The target is the bacterial endodeoxyribonuclease RusA: MRNFIFEIDPVAKPRMVRSDKWKKRHVTDHYWAFKDLFRLQANKYGLKTLPDSIEYLIFVIPMPESWSQKKKVAYEGKPHKQRPDLDNFTKSFFDCLCEEDDSYIWQIRNLSKMWGYTGKILIGTND

The starting nanobody, numbered sequentially along its chain: QVQLVESGGGLVQPGRSLRLSCAASGYDISSTTMAWYRQAPGKQRELVASITGSGSTVYADSVKGRFTISRDNGKNTVYLQMNSLKPEDTAVYYCNVPLKGYWGQGTQVTVSS

The two are predicted to dock like this:
């Protein structure tokens, strides 16, 4: 089992809106920056391609700065039950490492998102 | 209003060094990921280096071992030390806060004999 910790705020794959050029430009730049950062860390770890089965893929979403310390203590490690959707985080992850083809991936055993003090993506593989 | 101002660019001979600075105002960089990008004429922009809030650094293969990103939180400033410069390092260098979309105006680095 290889374990990877990416120190990065997860970014969900954005919806493409053809008629909103301002929204498209802003969102596209943010999403490309996320992919750049993720891929540079993956290269450092020697993670170029995903195996066909993933033991865990966990998105740790940073808690809002506006939350009180009491609230942050209570929510650390708890499920993130709001937008963006889990599947959009998963799509952004696959765009980083499986841009051409992800059809060979047949299993993710633990796919989740949760609150944390800092943003992270946690990946466990069985190879 | 967030402002990132790069400085330290210039014209240098191959093999020499430059140190770029990026002073941030209106945004506290101490806990966020900062990055340097570069863009050469006719090419897409390229992520050169990044530094996380915890101080972890990552580099593009083309600059690894020659460039060093660092941060001084007391001055709210990010640096890029560029050693052993090559002509292919010629570009406009931008600092940015990638996940907030804040960009500087860029500073030109030209490496020519």
């Amino acid at each position: 089992m290889r374990n990877f910790i990416f120190e990065i705020d997860p970014v969900a794959k954005p919806r493409m809106v053809r008629s909103d050029k301002w929204k498209k430009r802003h969102v596209t730049d943010h999403y490309w920056a996320f992919k750049d950062l993720f891929r540079l860390q993956a290269n450092k770890y020697g993670l170029k391609t995903l195996p066909d089965s993933i033991e865990y893929l966990i998105f740790v979403i940073p808690m809002p700065e506006s939350w009180s310390q009491k609230k942050k203590v209570a929510y650390e490690g708890k499920p993130h039950k709001q937008r963006p959707d889990l599947d959009n985080f998963t799509k952004s992850f696959f765009d980083c490492l499986c841009e051409e083809d992800d059809s060979y991936i047949w299993q993710i055993r633990n796919l989740s998102k949760m609150w944390g003090y800092t943003g992270k993506i946690l990946i466990g593989t069985n190879d | 209003q967030v402002q990132l101002v790069e400085s330290g660019g210039g014209l240098v001979q191959p093999g020499r060094s430059l140190r770029l600075s990026c002073a941030a105002s209106g945004y506290d960089i101490s806990s966020t990921t900062m990055a340097w990008y570069r863009q050469a004429p006719g090419k897409q922009r390229e992520l050169v280096a990044s530094i996380t809030g915890s101080g972890s650094t990552v580099y593009a293969d083309s600059v690894k071992g020659r460039f060093t990103i660092s941060r001084d939180n007391g001055k709210n400033t990010v640096y890029l030390q560029m050693n052993s410069l090559k002509p292919e390092d010629t570009a406009v260098y931008y600092c940015n806060v990638p996940l907030k979309g804040y960009w500087g105006q860029g500073t030109q680095v030209t490496v020519s004999s």

All structures and binding effects here are evaluated in silico, and none is measured.

What do S56N and Y59V, both in the nanobody's CDR2, do to the starting design? The variant ranks better and becomes the parent. S56 only grazes the target's E7 and K44, whereas the longer N56 hydrogen-bonds to E7. Position 59 stays marginal to the target's L40, and the binder's L99 adds contact with target A33. The hydrogen bond plausibly helps, though the mutations are not tested separately.

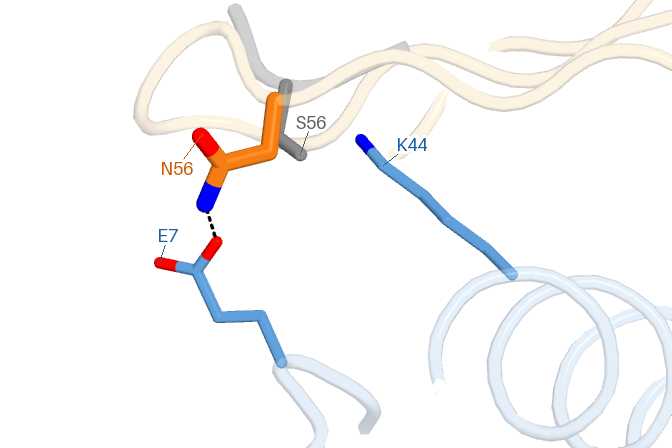
S56N near E7 and K44, with the old side chain gray, the new one orange and target residues blue. Only one of the repeated predictions is pictured each time, with dashes for its possible hydrogen bonds; the text follows the consensus of the predictions, so the two can differ.

How does S50A in CDR2 fare alongside L99F in CDR3? The pair underperforms in silico. Position 50 remains peripheral. L99 rests against the target's H30, A33, F34 and L37 and hydrogen-bonds to H30 through the backbone; phenylalanine shifts toward I8 and D9, losing H30 and A33. The binder's P98 also leaves target L37, and a new salt bridge from K100 to target E65 apparently cannot compensate.

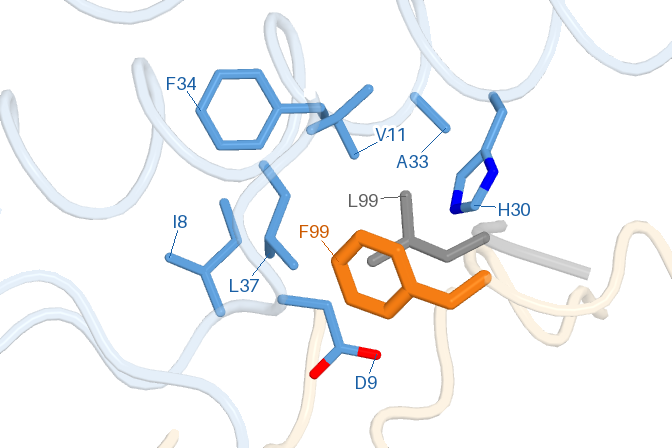
L99F among target residues I8, D9, H30, F34 and L37.

Suppose L99W is combined with T52G in CDR2? This variant ranks far lower. Tryptophan reaches the target's D9 and V11 but gives up H30, while glycine removes the hydroxyl with which T52 hydrogen-bonds to target E7. Either loss could be responsible.

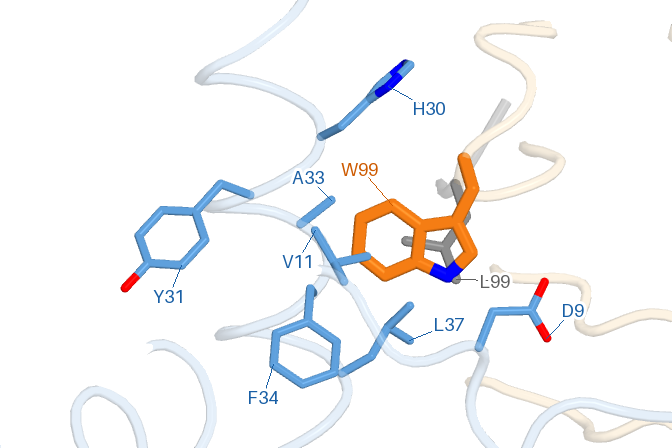
L99W with target residues D9, V11, H30, A33, F34 and L37.

What about two neighboring CDR3 mutations, P98M and L99V? They come out far behind in the prediction. In the parent, both positions lean on the target's L37; the variant cannot be placed reliably. Losing proline's rigidity while shortening its neighbor may unsettle the loop.

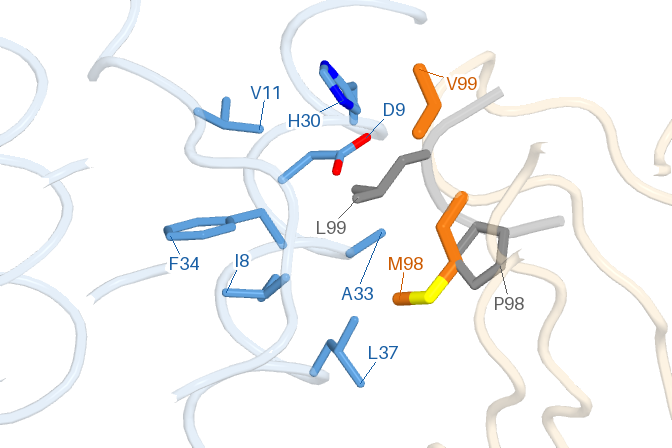
P98M and L99V near the target's H30, A33, F34 and L37.

Where do S50T and L99R leave the design? They rank about level with the parent, which stays. Arginine trades leucine's hydrophobic contacts for salt bridges to D9 and E65, acidic residues in target loops. T50 settles against target L37 as the binder's T33 loses it. The exchanges may roughly cancel.

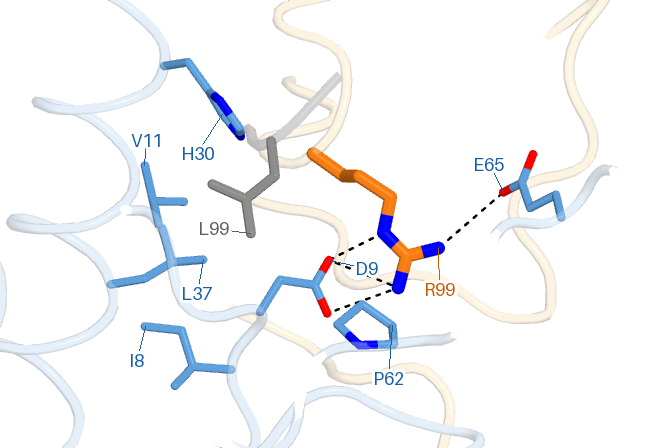
L99R with target residues D9, H30, L37 and E65.

And if CDR2 takes S50G and N56Y? The variant ranks much worse, with no dependable binding mode. Tyrosine replaces the amide that bonds to the target's E7 with a bulky ring, and glycine may loosen the backbone, but these explanations remain guesses.

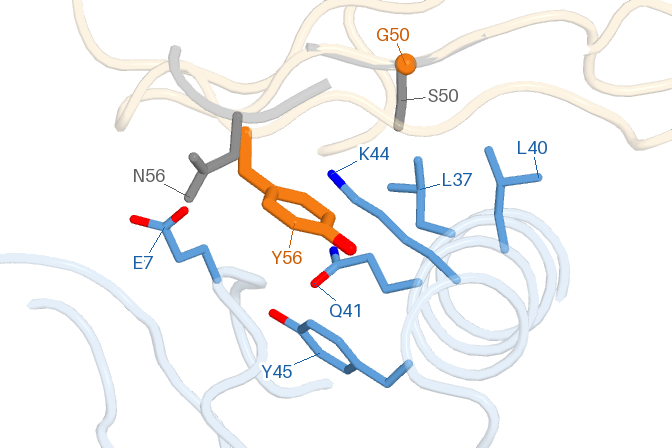
N56Y and S50G, laid onto the parent's pose, near target E7, L37, L40 and K44.

What happens when L99R is paired with T57P in CDR2? This combination outperforms the parent in silico and replaces it. R99 again gives up leucine's packing, here for a salt bridge to the target's D9. P57 keeps threonine's backbone hydrogen bond to target K44, and its ring may steady that arrangement. Arginine has now appeared with different partners and different results, so neither mutation earns sole credit.

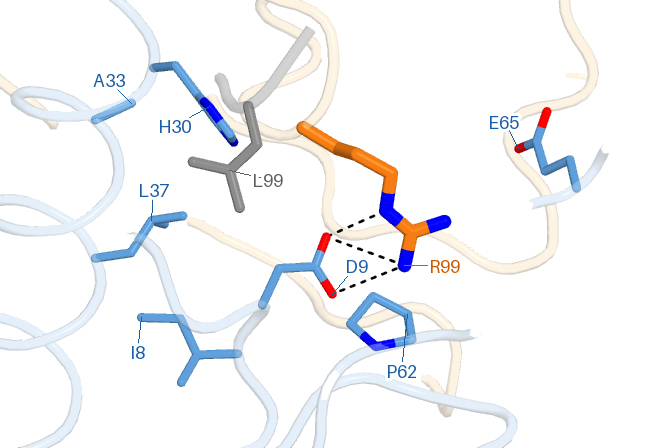
L99R with the target's D9, H30, L37 and E65.

How does the new parent respond to T33V in CDR1 with P98L? The variant ranks worse. Both new side chains keep the target's L37 and reach I8, and L98 also engages H30, A33 and F34. Yet the framework's Y37 and D61 lose their hydrogen bonds to target D36 and N43. Extra packing at one end may disturb the fit at the other.

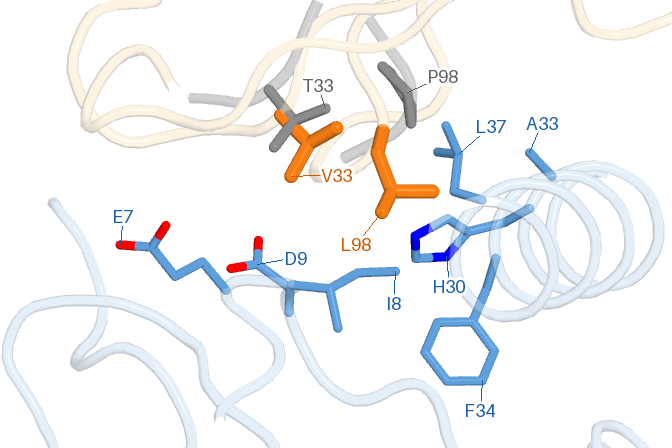
T33V and P98L among target residues I8, H30, A33, F34 and L37.

What follows from N56D and V59P in CDR2? They are predicted to be harmless but no improvement, and the parent stays. N56 by now only brushes the target's E7, while aspartate forms a salt bridge with K44 and a hydrogen bond with Y45. Position 59 remains peripheral. The added contacts leave the unchanged ranking unexplained.

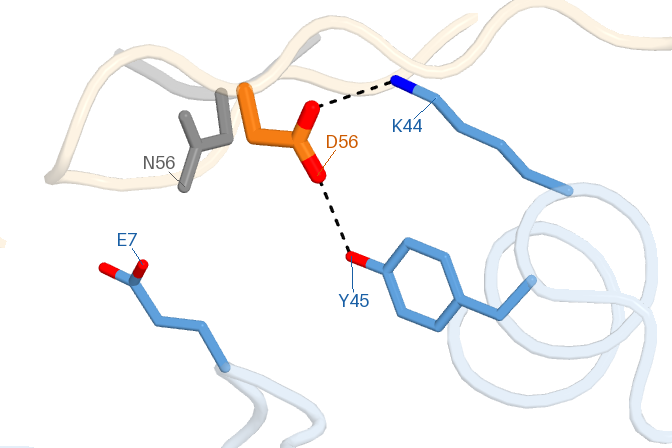
N56D with target residues E7, K44 and Y45.

What if P98L comes with V59N? The variant falls far behind in the prediction. L98 again spreads from the target's L37 to I8, H30, A33 and F34, while N59, like valine, hardly meets L40. The contacts show no obvious fault, but both leucine variants underperform, suggesting that proline contributes through loop shape.

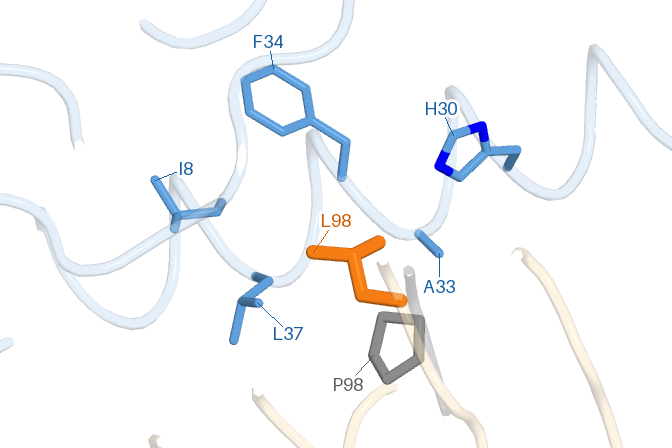
P98L beside the target's I8, H30, A33, F34 and L37.

How do S54D in CDR2 and K100R in CDR3 compare with the parent? They rank lower. S54 hydrogen-bonds to the target's E7, whereas aspartate, probably repelled by the like charge, finds no stable partner. Position 100 swaps a faint contact with target E65 for one with H26, and P57 loses its backbone bond to target K44.

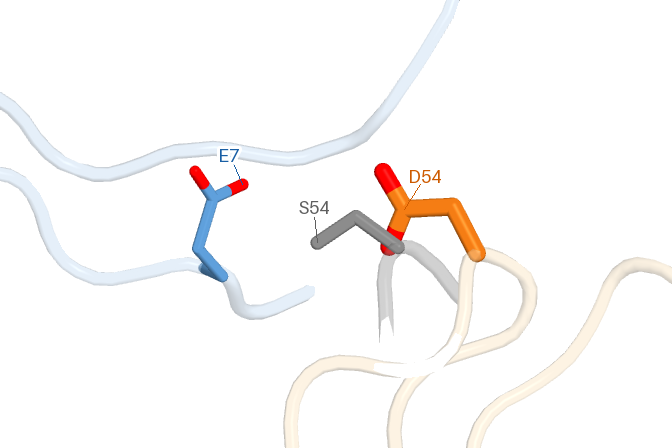
S54D and the target's E7.

What comes of T33F together with R99H? The pair ranks far worse. The nanobody docks differently: position 33 leaves the target's L37 for target Y56 and I58, and position 99 abandons D9 for E76, M114, K120 and L122. A bulky ring and the loss of a dependable positive charge may both disfavor the original site.

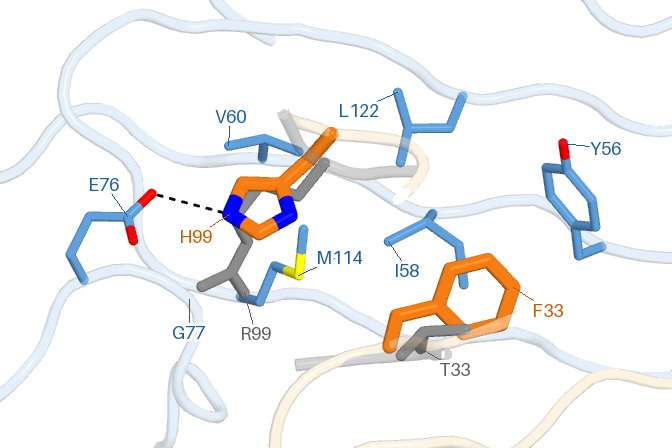
T33F and R99H in the new pose, with the old binder overlaid, near target Y56, I58, E76, M114 and L122.

What is the effect of T33D with V58A in CDR2? This variant underperforms in silico. Aspartate largely loses threonine's contact with the target's L37, as one might expect of a charge facing a hydrocarbon side chain. A58 preserves valine's contacts with target L40 and K44, and N56 gains a hydrogen bond to target Y45.

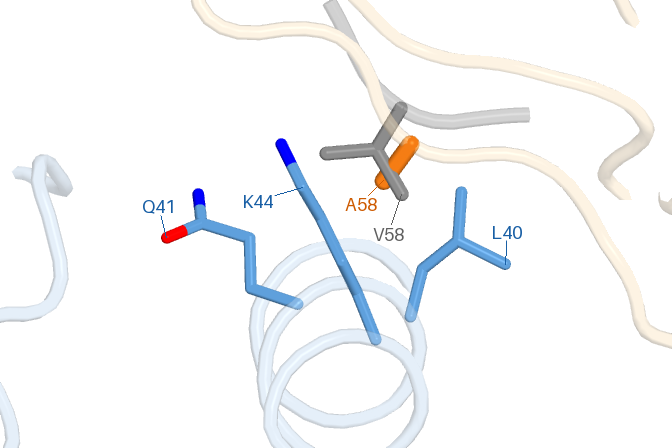
V58A beside target residues L40, Q41 and K44.

How about T33W and S54G? Together they are predicted to be very harmful, and the complex has no trustworthy arrangement. Tryptophan may be too large for threonine's place against the target's L37, and glycine lacks the hydroxyl that serine offers to E7.

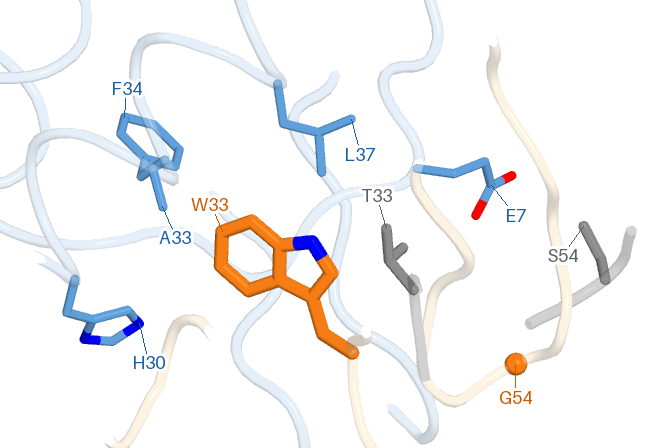
T33W and S54G near the target's E7, A33 and L37.

Where does replacing two prolines, through P57E and P98S, put the design? It ranks far lower. E57 retains the backbone bond to the target's K44, but S98 exchanges packing against L37 for a backbone bond to H30. Despite new contacts elsewhere, the framework's hydrogen bonds to target D36 and N43 disappear. More flexible loops may let the fit slip.

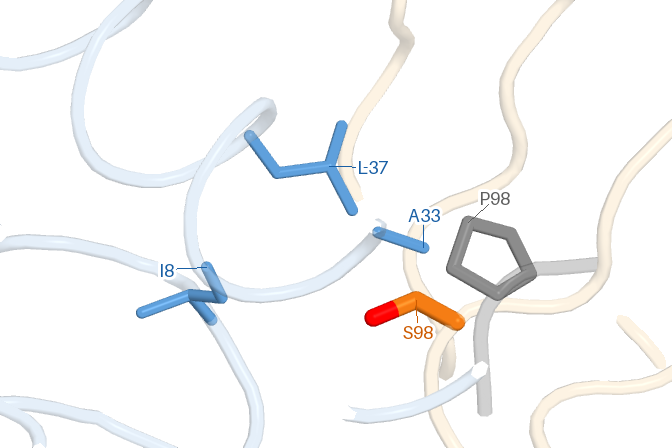
P98S with target residues I8, A33 and L37.

What do T52N and R99N bring? The variant comes out far behind in silico. N52 slackens threonine's contact with the target's E7, and the short, neutral N99 cannot reproduce the salt bridge to D9. The bonds from S54 to target E7 and from P57 to target K44 also vanish, suggesting that both loops lose their hold.

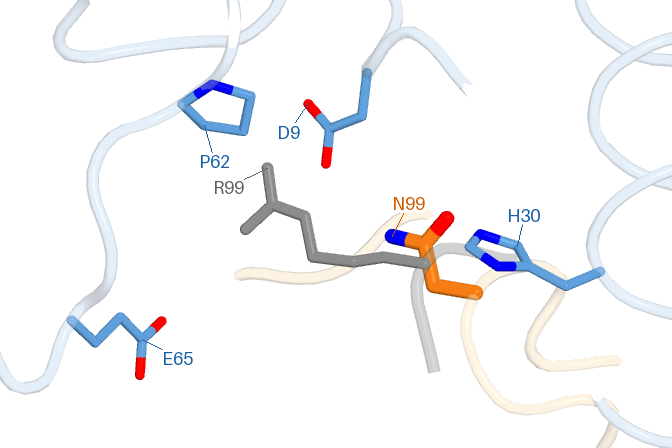
R99N near the target's D9, H30, P62 and E65.

Suppose V58A is paired with T33L? The variant comes out ahead in the prediction and becomes the parent. L33 keeps contact with the target's L37, A58 holds L40 and K44, and N56 bonds to Y45, although framework Y37 lets go of target D36. This differs from the T33D and V58A variant only at position 33, so leucine is favored over aspartate there, probably because it matches its hydrophobic neighbor. Whether V58A itself helps remains open.

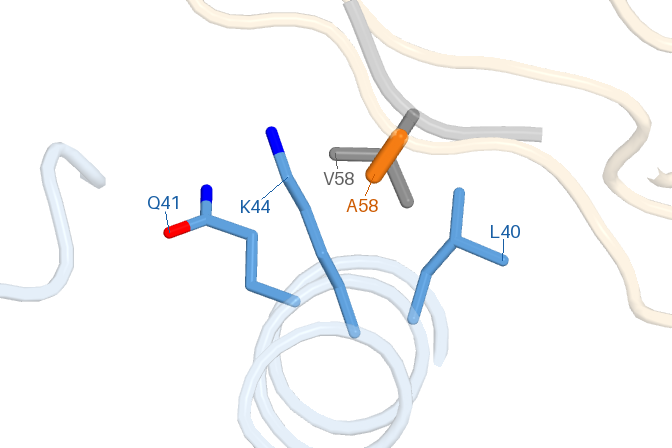
V58A against the target's L40, Q41 and K44.

What happens with two tyrosines in CDR2, T52Y and A58Y? The variant ranks much worse, and its placement is uncertain. The parent's small side chains sit against the target's E7 and against L40 and K44, respectively, where aromatic rings may not fit.

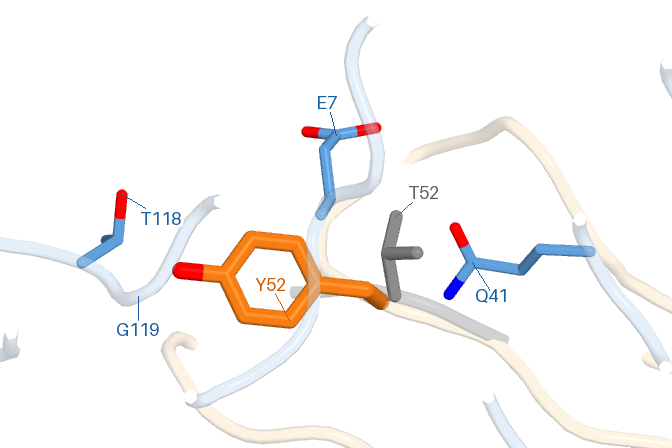
T52Y, laid onto the parent's pose, near target E7, Q41, T118 and G119.

The best design overall carries T33L, S56N, T57P, V58A, Y59V and L99R, and it ranks far above the start with a confidently predicted interface: QVQLVESGGGLVQPGRSLRLSCAASGYDISSTLMAWYRQAPGKQRELVASITGSGNPAVADSVKGRFTISRDNGKNTVYLQMNSLKPEDTAVYYCNVPRKGYWGQGTQVTVSS

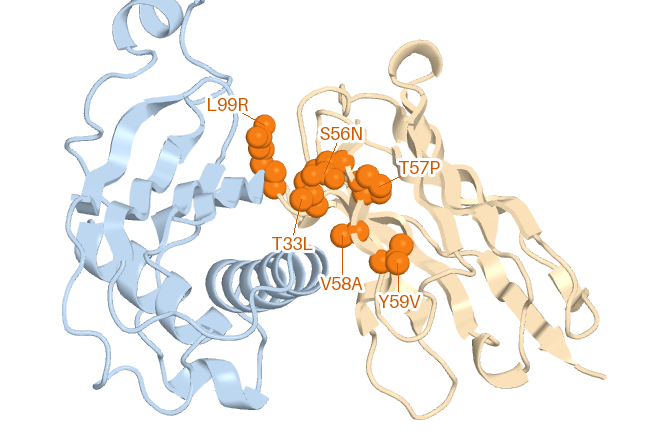
The final complex, with the target pale blue, the binder pale orange and side chains that differ from the start as orange spheres.

So what does RusA want from a binder? The predictions favor nonpolar contact along its helix: the binder's L33 and P98 against target L37, framework L47 across D36, L37 and L40, and a compact A58 against L40 and K44. Around that core they favor polar partners. Small hydroxyl side chains at binder positions 52 and 54 meet E7 on a target strand, N56 bonds to K44 and Y45, P57 holds K44 through the backbone, and D61 bonds to N43. The target's acidic loops suit positive charge, with R99 bridging to D9 and K100 to E65, which the binder's Y27 also engages.

The predictions disfavor variants with aromatic rings at binder positions 33, 52, 56, 58 or 99, aspartate at 33 or 54, glycine substitutions in CDR2, or any tested replacement of P98. Since the mutations all come in pairs, these are tendencies, and extra contacts alone do not guarantee a better ranking.